# Fitting a nanobody to a helical face of an integrase

The target, an integrase sequence from Gammaproteobacteria, poses a problem of mixed chemistry. Its largely helical site sets arginines and glutamates among nonpolar residues, so a binder must cover hydrophobic surface while accommodating charges of both signs. Every structure and binding outcome described here is computed, and none is measured.

Target sequence: MKPLLLEIHRITNGYARKGGKDNRAQQQRRMLAFGEFCIAQGAHSLGQVGGKHVIRYYRSEPMAELSDRTREAHYYALKQLWKLAEKQGCPPKPFTAERRQLPKQNR

Starting nanobody (VHH): QVQLQESGGGLVQPGGSLRLSCAASGSAVSDYAIGWYRQPPGKQREWVATIFIAGDILYADSVKGRFAISRDNAKNTVYLQMNDLKPEDTAVYYCNALWGGYTSWGQGTQVTVSS

This is the structural model for those sequences.
């Protein structure tokens, strides 16, 4: 298993197990999916992960193709990851469909 | 380097089902986030579904509830189960890994939904 994914799993596993619903387990999977993207961006640890990775993630395929509601659900998972990783502040918020009304063409 | 090969396409009536396969060689498929894409006639290629390394799954709204992506590590293959097929699902279907600079697009597998 890649080191960044192991780090995320270790710091989030207690949180993921405490929920009375599957919501926290789903949030952990979303945190791990973000971690996979960060690895592709060259990150090896959570210390190397920042707001720029979050912005790039929202713009990546498939994230850019998701509904605003689904993308927002990933944002809330990342907020919890920031808290569990003891990072300062919050991750950047995702764009909305209103900000995407310009054509997404020619790419 | 990983190589991906699509198969399982064909001609099917509306309401029918097909299962597509994305067979990996050269590397374990479980090391990659794998996406399915399709290119309808005269249109640009569009994303359909993704399975992440850690197992999270995402679907395009147009296929949610009808398509199911899965991964079989023993067979080194990702599947796309397509149910309740509609004429608008007619396309060449491709699989590819997300975000990696490893492989180019294959020839794909043709799915035609027609009466």
């Amino acid at each position: 298993m890649k080191p960044l994914l192991l780090e995320i799993h270790r710091i989030t596993n207690g949180y993921a197990r405490k929920g009375g619903k599957d919501n926290r387990a789903q949030q952990q999977r979303r945190m791990l999916a973000f971690g996979e993207f960060c690895i592709a961006q060259g990150a090896h640890s959570l210390g190397q992960v920042g707001g720029k990775h979050v912005i790039r993630y929202y713009r990546s395929e498939p994230m850019a193709e998701l509904s605003d509601r689904t993308r927002e659900a990933h944002y809330y998972a990342l907020k919890q990851l920031w808290k569990l990783a003891e990072k300062q502040g919050c991750p950047p918020k995702p764009f909305t469909a209103e900000r995407r009304q310009l054509p997404k063409q020619n790419r | 380097q990983v190589q991906l090969q699509e198969s399982g396409g064909g001609l099917v009536q509306p309401g029918g089902s097909l299962r597509l396969s994305c067979a990996a060689s050269g590397s374990a498929v479980s090391d990659y986030a794998i996406g399915w894409y399709r290119q309808p006639p005269g249109k640009q290629r569009e994303w359909v579904a993704t399975i992440f390394i850690a197992g999270d799954i995402l679907y395009a709204d147009s296929v949610k509830g009808r398509f199911a992506i899965s991964r079989d590590n023993a067979k080194n293959t990702v599947y796309l189960q397509m149910n309740d097929l509609k004429p608008e699902d007619t396309a060449v279907y491709y699989c590819n890994a997300l975000w990696g600079g490893y492989t180019s697009w294959g020839q794909g597998t043709q799915v035609t939904v027609s009466s």

Residues are numbered sequentially along each chain, without an antibody numbering scheme. Each candidate derives from the best design so far, called the parent.

## CDR2 and its neighbouring loops

The first candidate carries D31→Y in CDR1 and D56→Y in CDR2. Binder D31 has no stable contact, while D56 hydrogen-bonds to target Q26 and lies against R29. The pair improves predicted affinity and becomes the parent. Y31 remains unengaged, but Y56 spreads over target Q26, R29, R30 and H74, hydrogen-bonding to the last two, while binder W99 loses target A40. Broader packing at position 56 is the likely benefit, although neither mutation is tested alone.

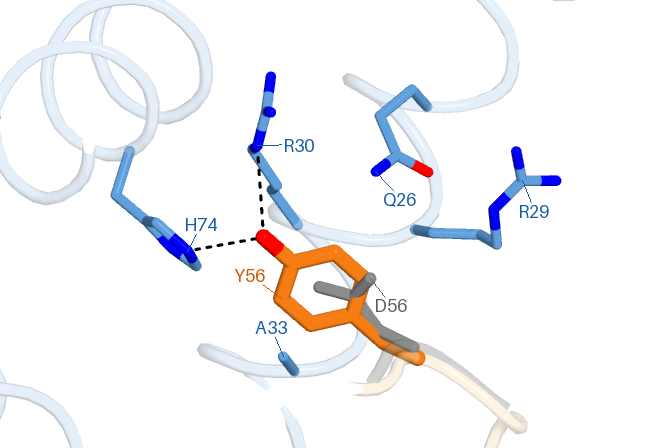
D56→Y, with the old side chain in gray, the new one in orange, and target Q26, R29, R30, A33 and H74 in blue. Throughout, dashed lines are the polar contacts of just the one model drawn; the text goes by what most predictions agree on, which may be fewer bonds.

Next, binder A33→N alters a CDR1 residue that grazes target E36, and Y56→N shortens the side chain covering the arginines. With both in place, predicted binding is far weaker than the parent's. No reliable pose emerges, perhaps because asparagine offers little nonpolar surface at 56 or crowds position 33.

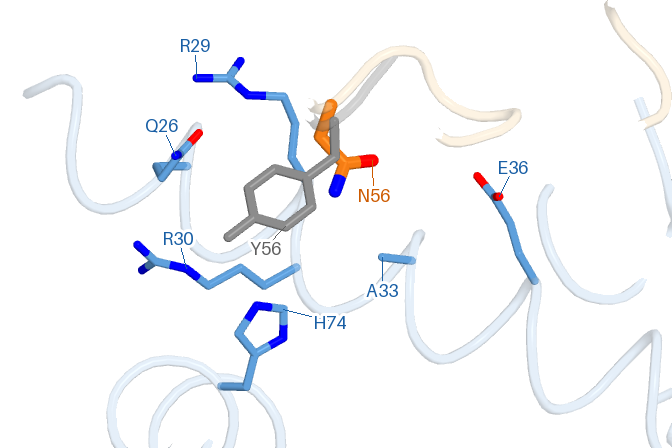
Y56→N, superposed on the parent's pose, near target Q26, R29, R30 and H74.

T50→V changes a binder residue that skims target P62. It comes with W99→Y in CDR3, where tryptophan contacts target E36, F37, Y57 and S60 and hydrogen-bonds to the E61 backbone. The computed verdict is neutral, and the parent stays. V50 still skims P62, and Y99 rests on target F37 and A40. Binder W47 and I53 gain target E61 and L5, respectively, possibly offsetting the smaller ring's lost contacts.

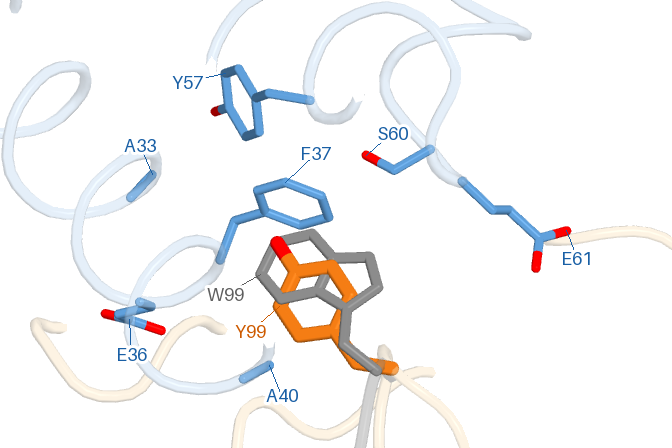
W99→Y among target E36, F37, A40, Y57, S60 and E61.

The binder is then changed by A33→H, at the edge of target E36, and Y56→D, over target R29 and R30. What follows is a severe predicted impairment, with no dependable pose. Aspartate might seem suited to arginines, but its charge may not repay the lost packing, and histidine may be too bulky.

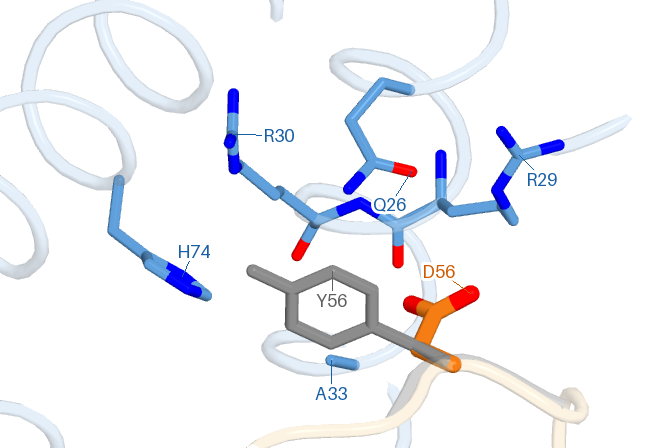
Y56→D, placed on the parent's pose, beside target Q26, R29, R30 and H74.

## The middle of the helical face

F52→Y adds a hydroxyl to the binder ring lying on target A33 and E36, while L98→V shortens the CDR3 residue touching target P62. Relative to the parent, modelled binding deteriorates sharply. Y52 keeps the same partners and Y56 gains target A33, but V98 only brushes target A40, and binder W99 loses target E36, F37 and Y57. Either mutation may be unseating the tryptophan.

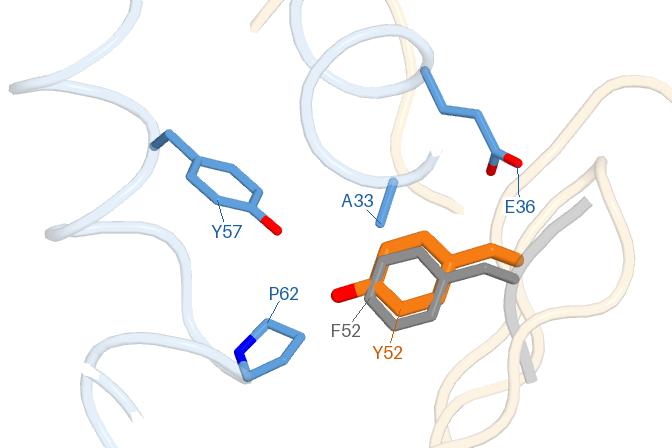
F52→Y with target A33, E36, Y57 and P62.

Another candidate combines A54→F and L58→N. Binder A54 touches target L32 and forms a backbone hydrogen bond to E36, while binder L58 meets target L66. Predicted affinity turns out much lower. F54 retains the old contacts and reaches target M1 and L5, N58 still meets L66, and binder W99 adds target A40 and a hydrogen bond to S60. These contacts do not explain the loss, though a polar amide against leucine could be costly.

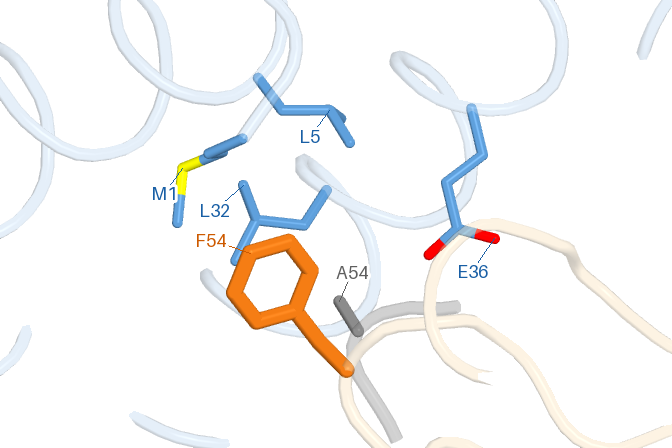
A54→F with target M1, L5, L32 and E36.

## The arginine patch and the surface under CDR3

Y56→D and W99→G remove the binder rings covering the target's arginines and its F37 and Y57 surface. Together they greatly weaken predicted affinity. The binder cannot be placed with confidence, plausibly because two broad contacts vanish at once.

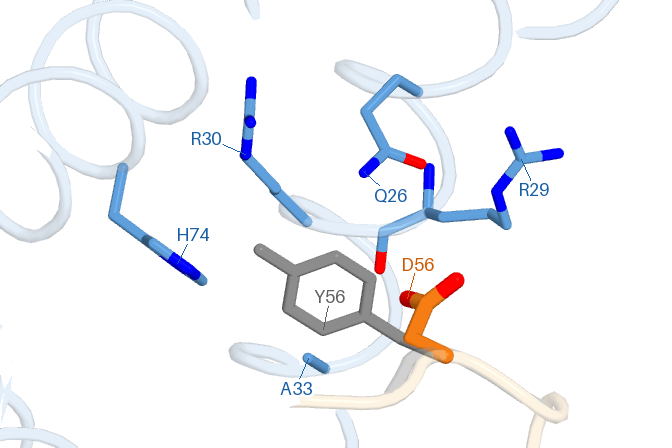
Y56→D, overlaid on the parent's pose, near target R29, R30 and H74.

Y56→V and L98→T replace binder residues resting on the arginine patch and target P62, respectively. With these in place, computed binding is far weaker than the parent's, and the pose is uncertain. Both replacements are short and branch close to the backbone, so they may fail to reach those surfaces.

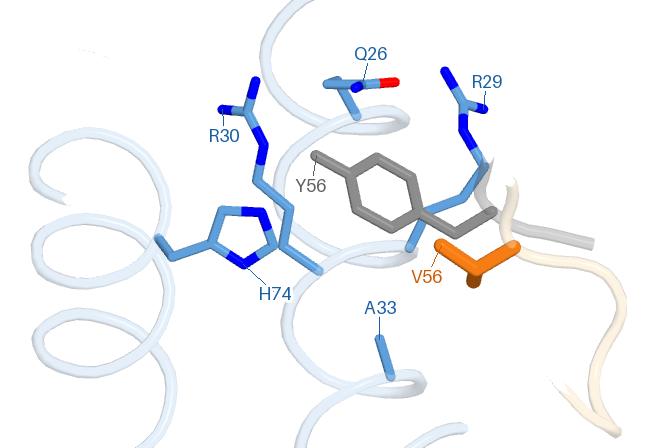
Y56→V beside target Q26, R29, R30, A33 and H74.

I34→M alters a CDR1 residue with no persistent contact, while W99→G removes the side chain spanning target E36, F37, Y57 and S60. The predicted verdict is a large loss. Neither new residue engages the target, and the pose shifts: binder L98 trades target P62 for A40, W47 meets target E61, and Y31 forms a backbone hydrogen bond with target K2. The rearrangement suggests that the ring at 99 helps orient the binder, although M34 may contribute.

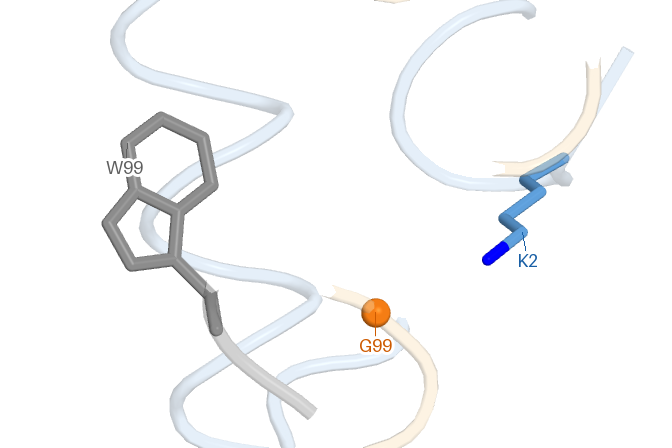
W99→G, with the parent superposed on the new pose and target K2 drawn.

The binder is next changed by Y56→L, on the arginine patch, and W99→E, where tryptophan touches target E36 and F37 and bonds to the E61 backbone. The predicted consequence is impairment. L56 lies against target R29, R30 and A33, whereas E99 touches only target A40. Since leucine preserves much of the packing, the likelier problem is exchanging a ring for a negative charge near target glutamates.

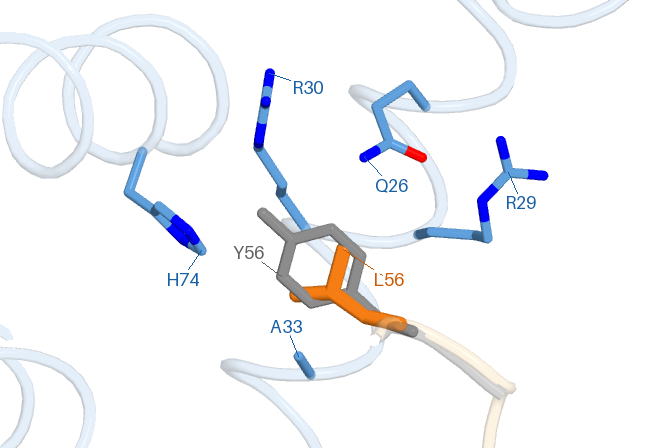
Y56→L with target Q26, R29, R30, A33 and H74.

## Contacts around target A33 and P62

F52→E puts an acid where the binder's ring covers target A33 and E36, and L98→Y enlarges the residue on target P62. Against the parent, predicted binding deteriorates greatly. No trustworthy pose is found; repulsion from E36 and crowding by tyrosine are both plausible causes.

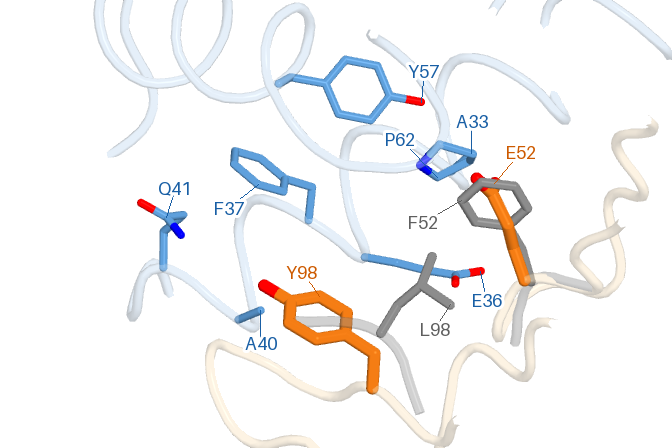
F52→E and L98→Y, set on the parent's pose, near target A33, E36, F37 and P62.

Y56→D and L98→R introduce charges where the binder touches the arginine patch and target P62. Computed affinity turns out far lower, and the pose is unresolved. Stripping water from charged groups is expensive, and these may find no well-placed partners in return.

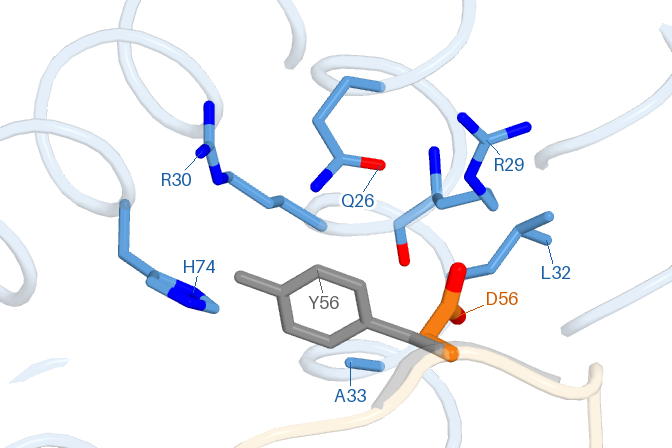
Y56→D, superposed on the parent's pose, with target R29, R30, L32 and H74.

F52→L removes the binder ring over target A33 and E36, and Y56→K removes the one over target R29 and R30. The pair markedly weakens predicted affinity, leaving no convincing pose. Lysine probably suffers repulsion from the arginines, and leucine may not reproduce the flat face of F52.

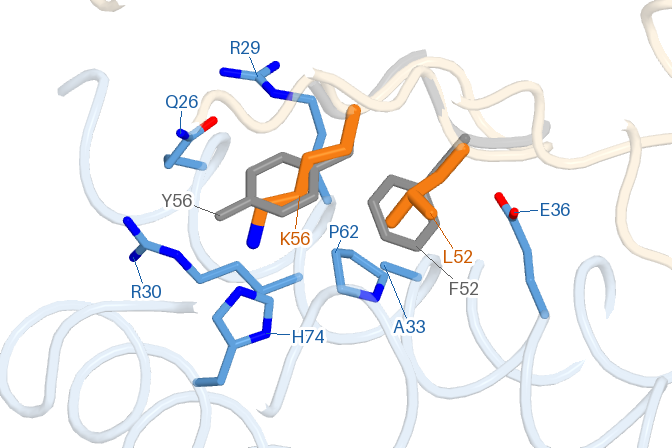
Y56→K and F52→L, placed on the parent's pose, near target R29, R30, A33 and E36.

F52→N and Y56→D exchange those same rings, on target A33 and E36 and on the arginines, for small polar groups. With both present, modelled binding is much weaker than the parent's. The binder again has no reliable placement, consistent with CDR2 needing nonpolar bulk along this helix.

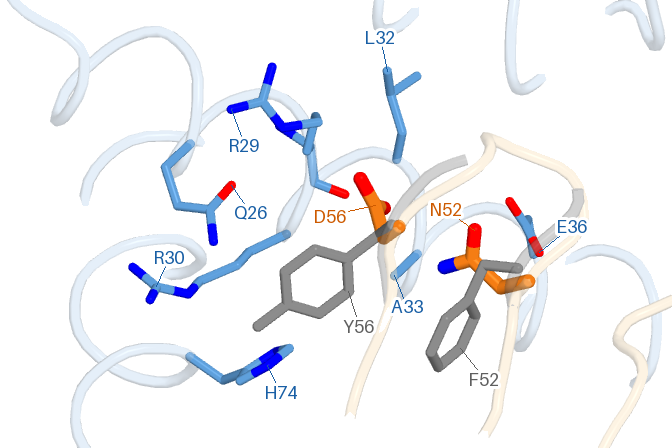
Y56→D and F52→N, overlaid on the parent's pose, near target R29, R30, A33 and E36.

## Position 56 and the edges of the interface

Y56→L now accompanies G100→T. Binder Y56 covers the arginine patch and hydrogen-bonds to target R30 and H74, while G100 in CDR3 has no lasting contact. The computed verdict is a gain, and this candidate becomes the parent. L56 contacts target R29, R30 and A33, T100 stays unengaged, and binder T50 settles against target P62. The tyrosine's hydrogen bonds thus appear dispensable, perhaps because leucine fits the hydrocarbon portions of the arginines. Threonine might also stiffen CDR3 beside W99, but the two contributions cannot be separated.

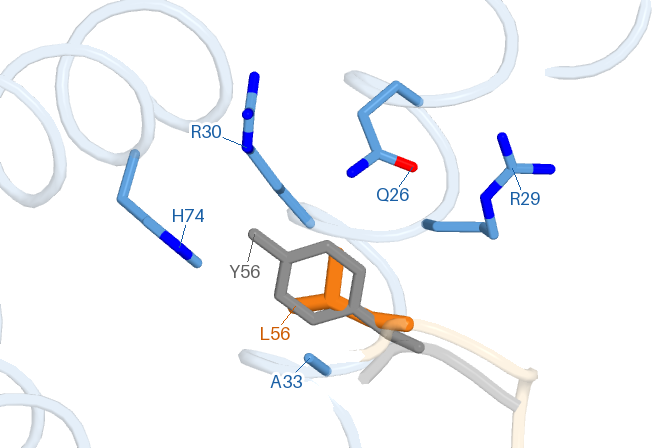
Y56→L against target Q26, R29, R30, A33 and H74.

From this parent, L56→G removes the side chain on target R29, R30 and A33, and L58→R replaces the one on target L66. What follows is a severe predicted impairment, without a credible pose. Lost packing and an added positive charge near an arginine-rich surface could each contribute.

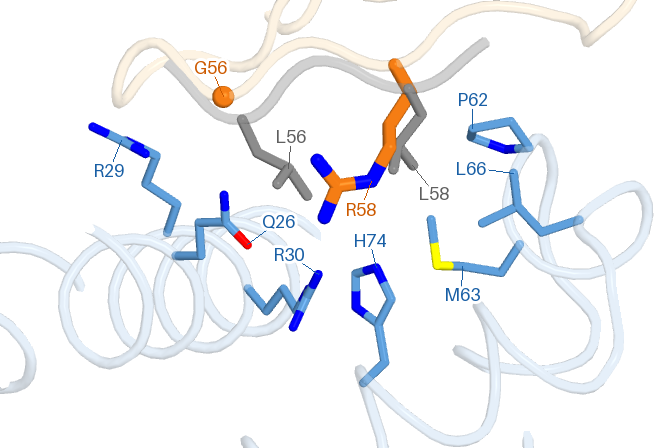
L58→R and L56→G with target R29, R30, M63, L66 and H74.

## What the site asks of a binder

The best design overall carries D31→Y, D56→L (by way of tyrosine) and G100→T. It is predicted to bind far better than the starting nanobody, with a confidently modelled interface.

Final sequence: QVQLQESGGGLVQPGGSLRLSCAASGSAVSYYAIGWYRQPPGKQREWVATIFIAGLILYADSVKGRFAISRDNAKNTVYLQMNDLKPEDTAVYYCNALWTGYTSWGQGTQVTVSS

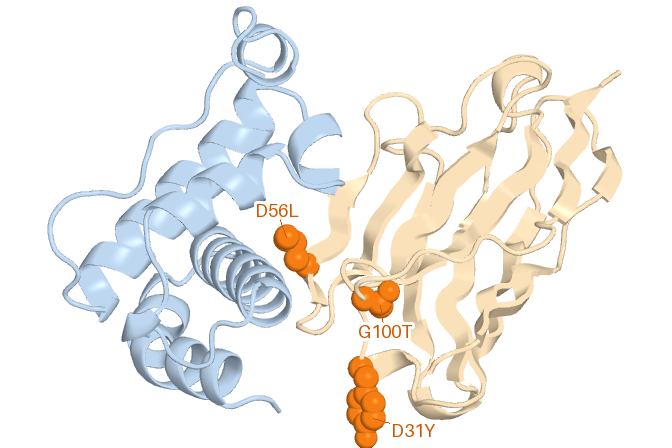
The final complex, with the target in pale blue, the binder in pale orange and side chains differing from the start as orange spheres.

The predictions favor sizeable, uncharged side chains across this site, despite its charges. In CDR2, they favor leucine or tyrosine at 56 against target R29 and R30, phenylalanine at 52 over target A33, E36 and P62, and leucine at 58 on target L66. The backbone of binder I53 and A54 supplies hydrogen bonds to target E36. Binder T50 and framework W47 share target P62, with W47 also covering target E65 and L66.

In CDR3, the predictions favor an aromatic residue at 99. Tryptophan spans target E36, F37, A40 and Y57 and bonds to the E61 backbone, while tyrosine is tolerated alongside T50→V. Binder L98 is best retained, and Y31 and T100 accompany gains without stable contacts of their own.

The predictions disfavor small or charged residues at 56, glycine or glutamate at 99, polar replacements at 58, added bulk at binder 33 or 54, and every tested substitute for F52. Because all mutations come in pairs, these preferences for individual positions remain inferences.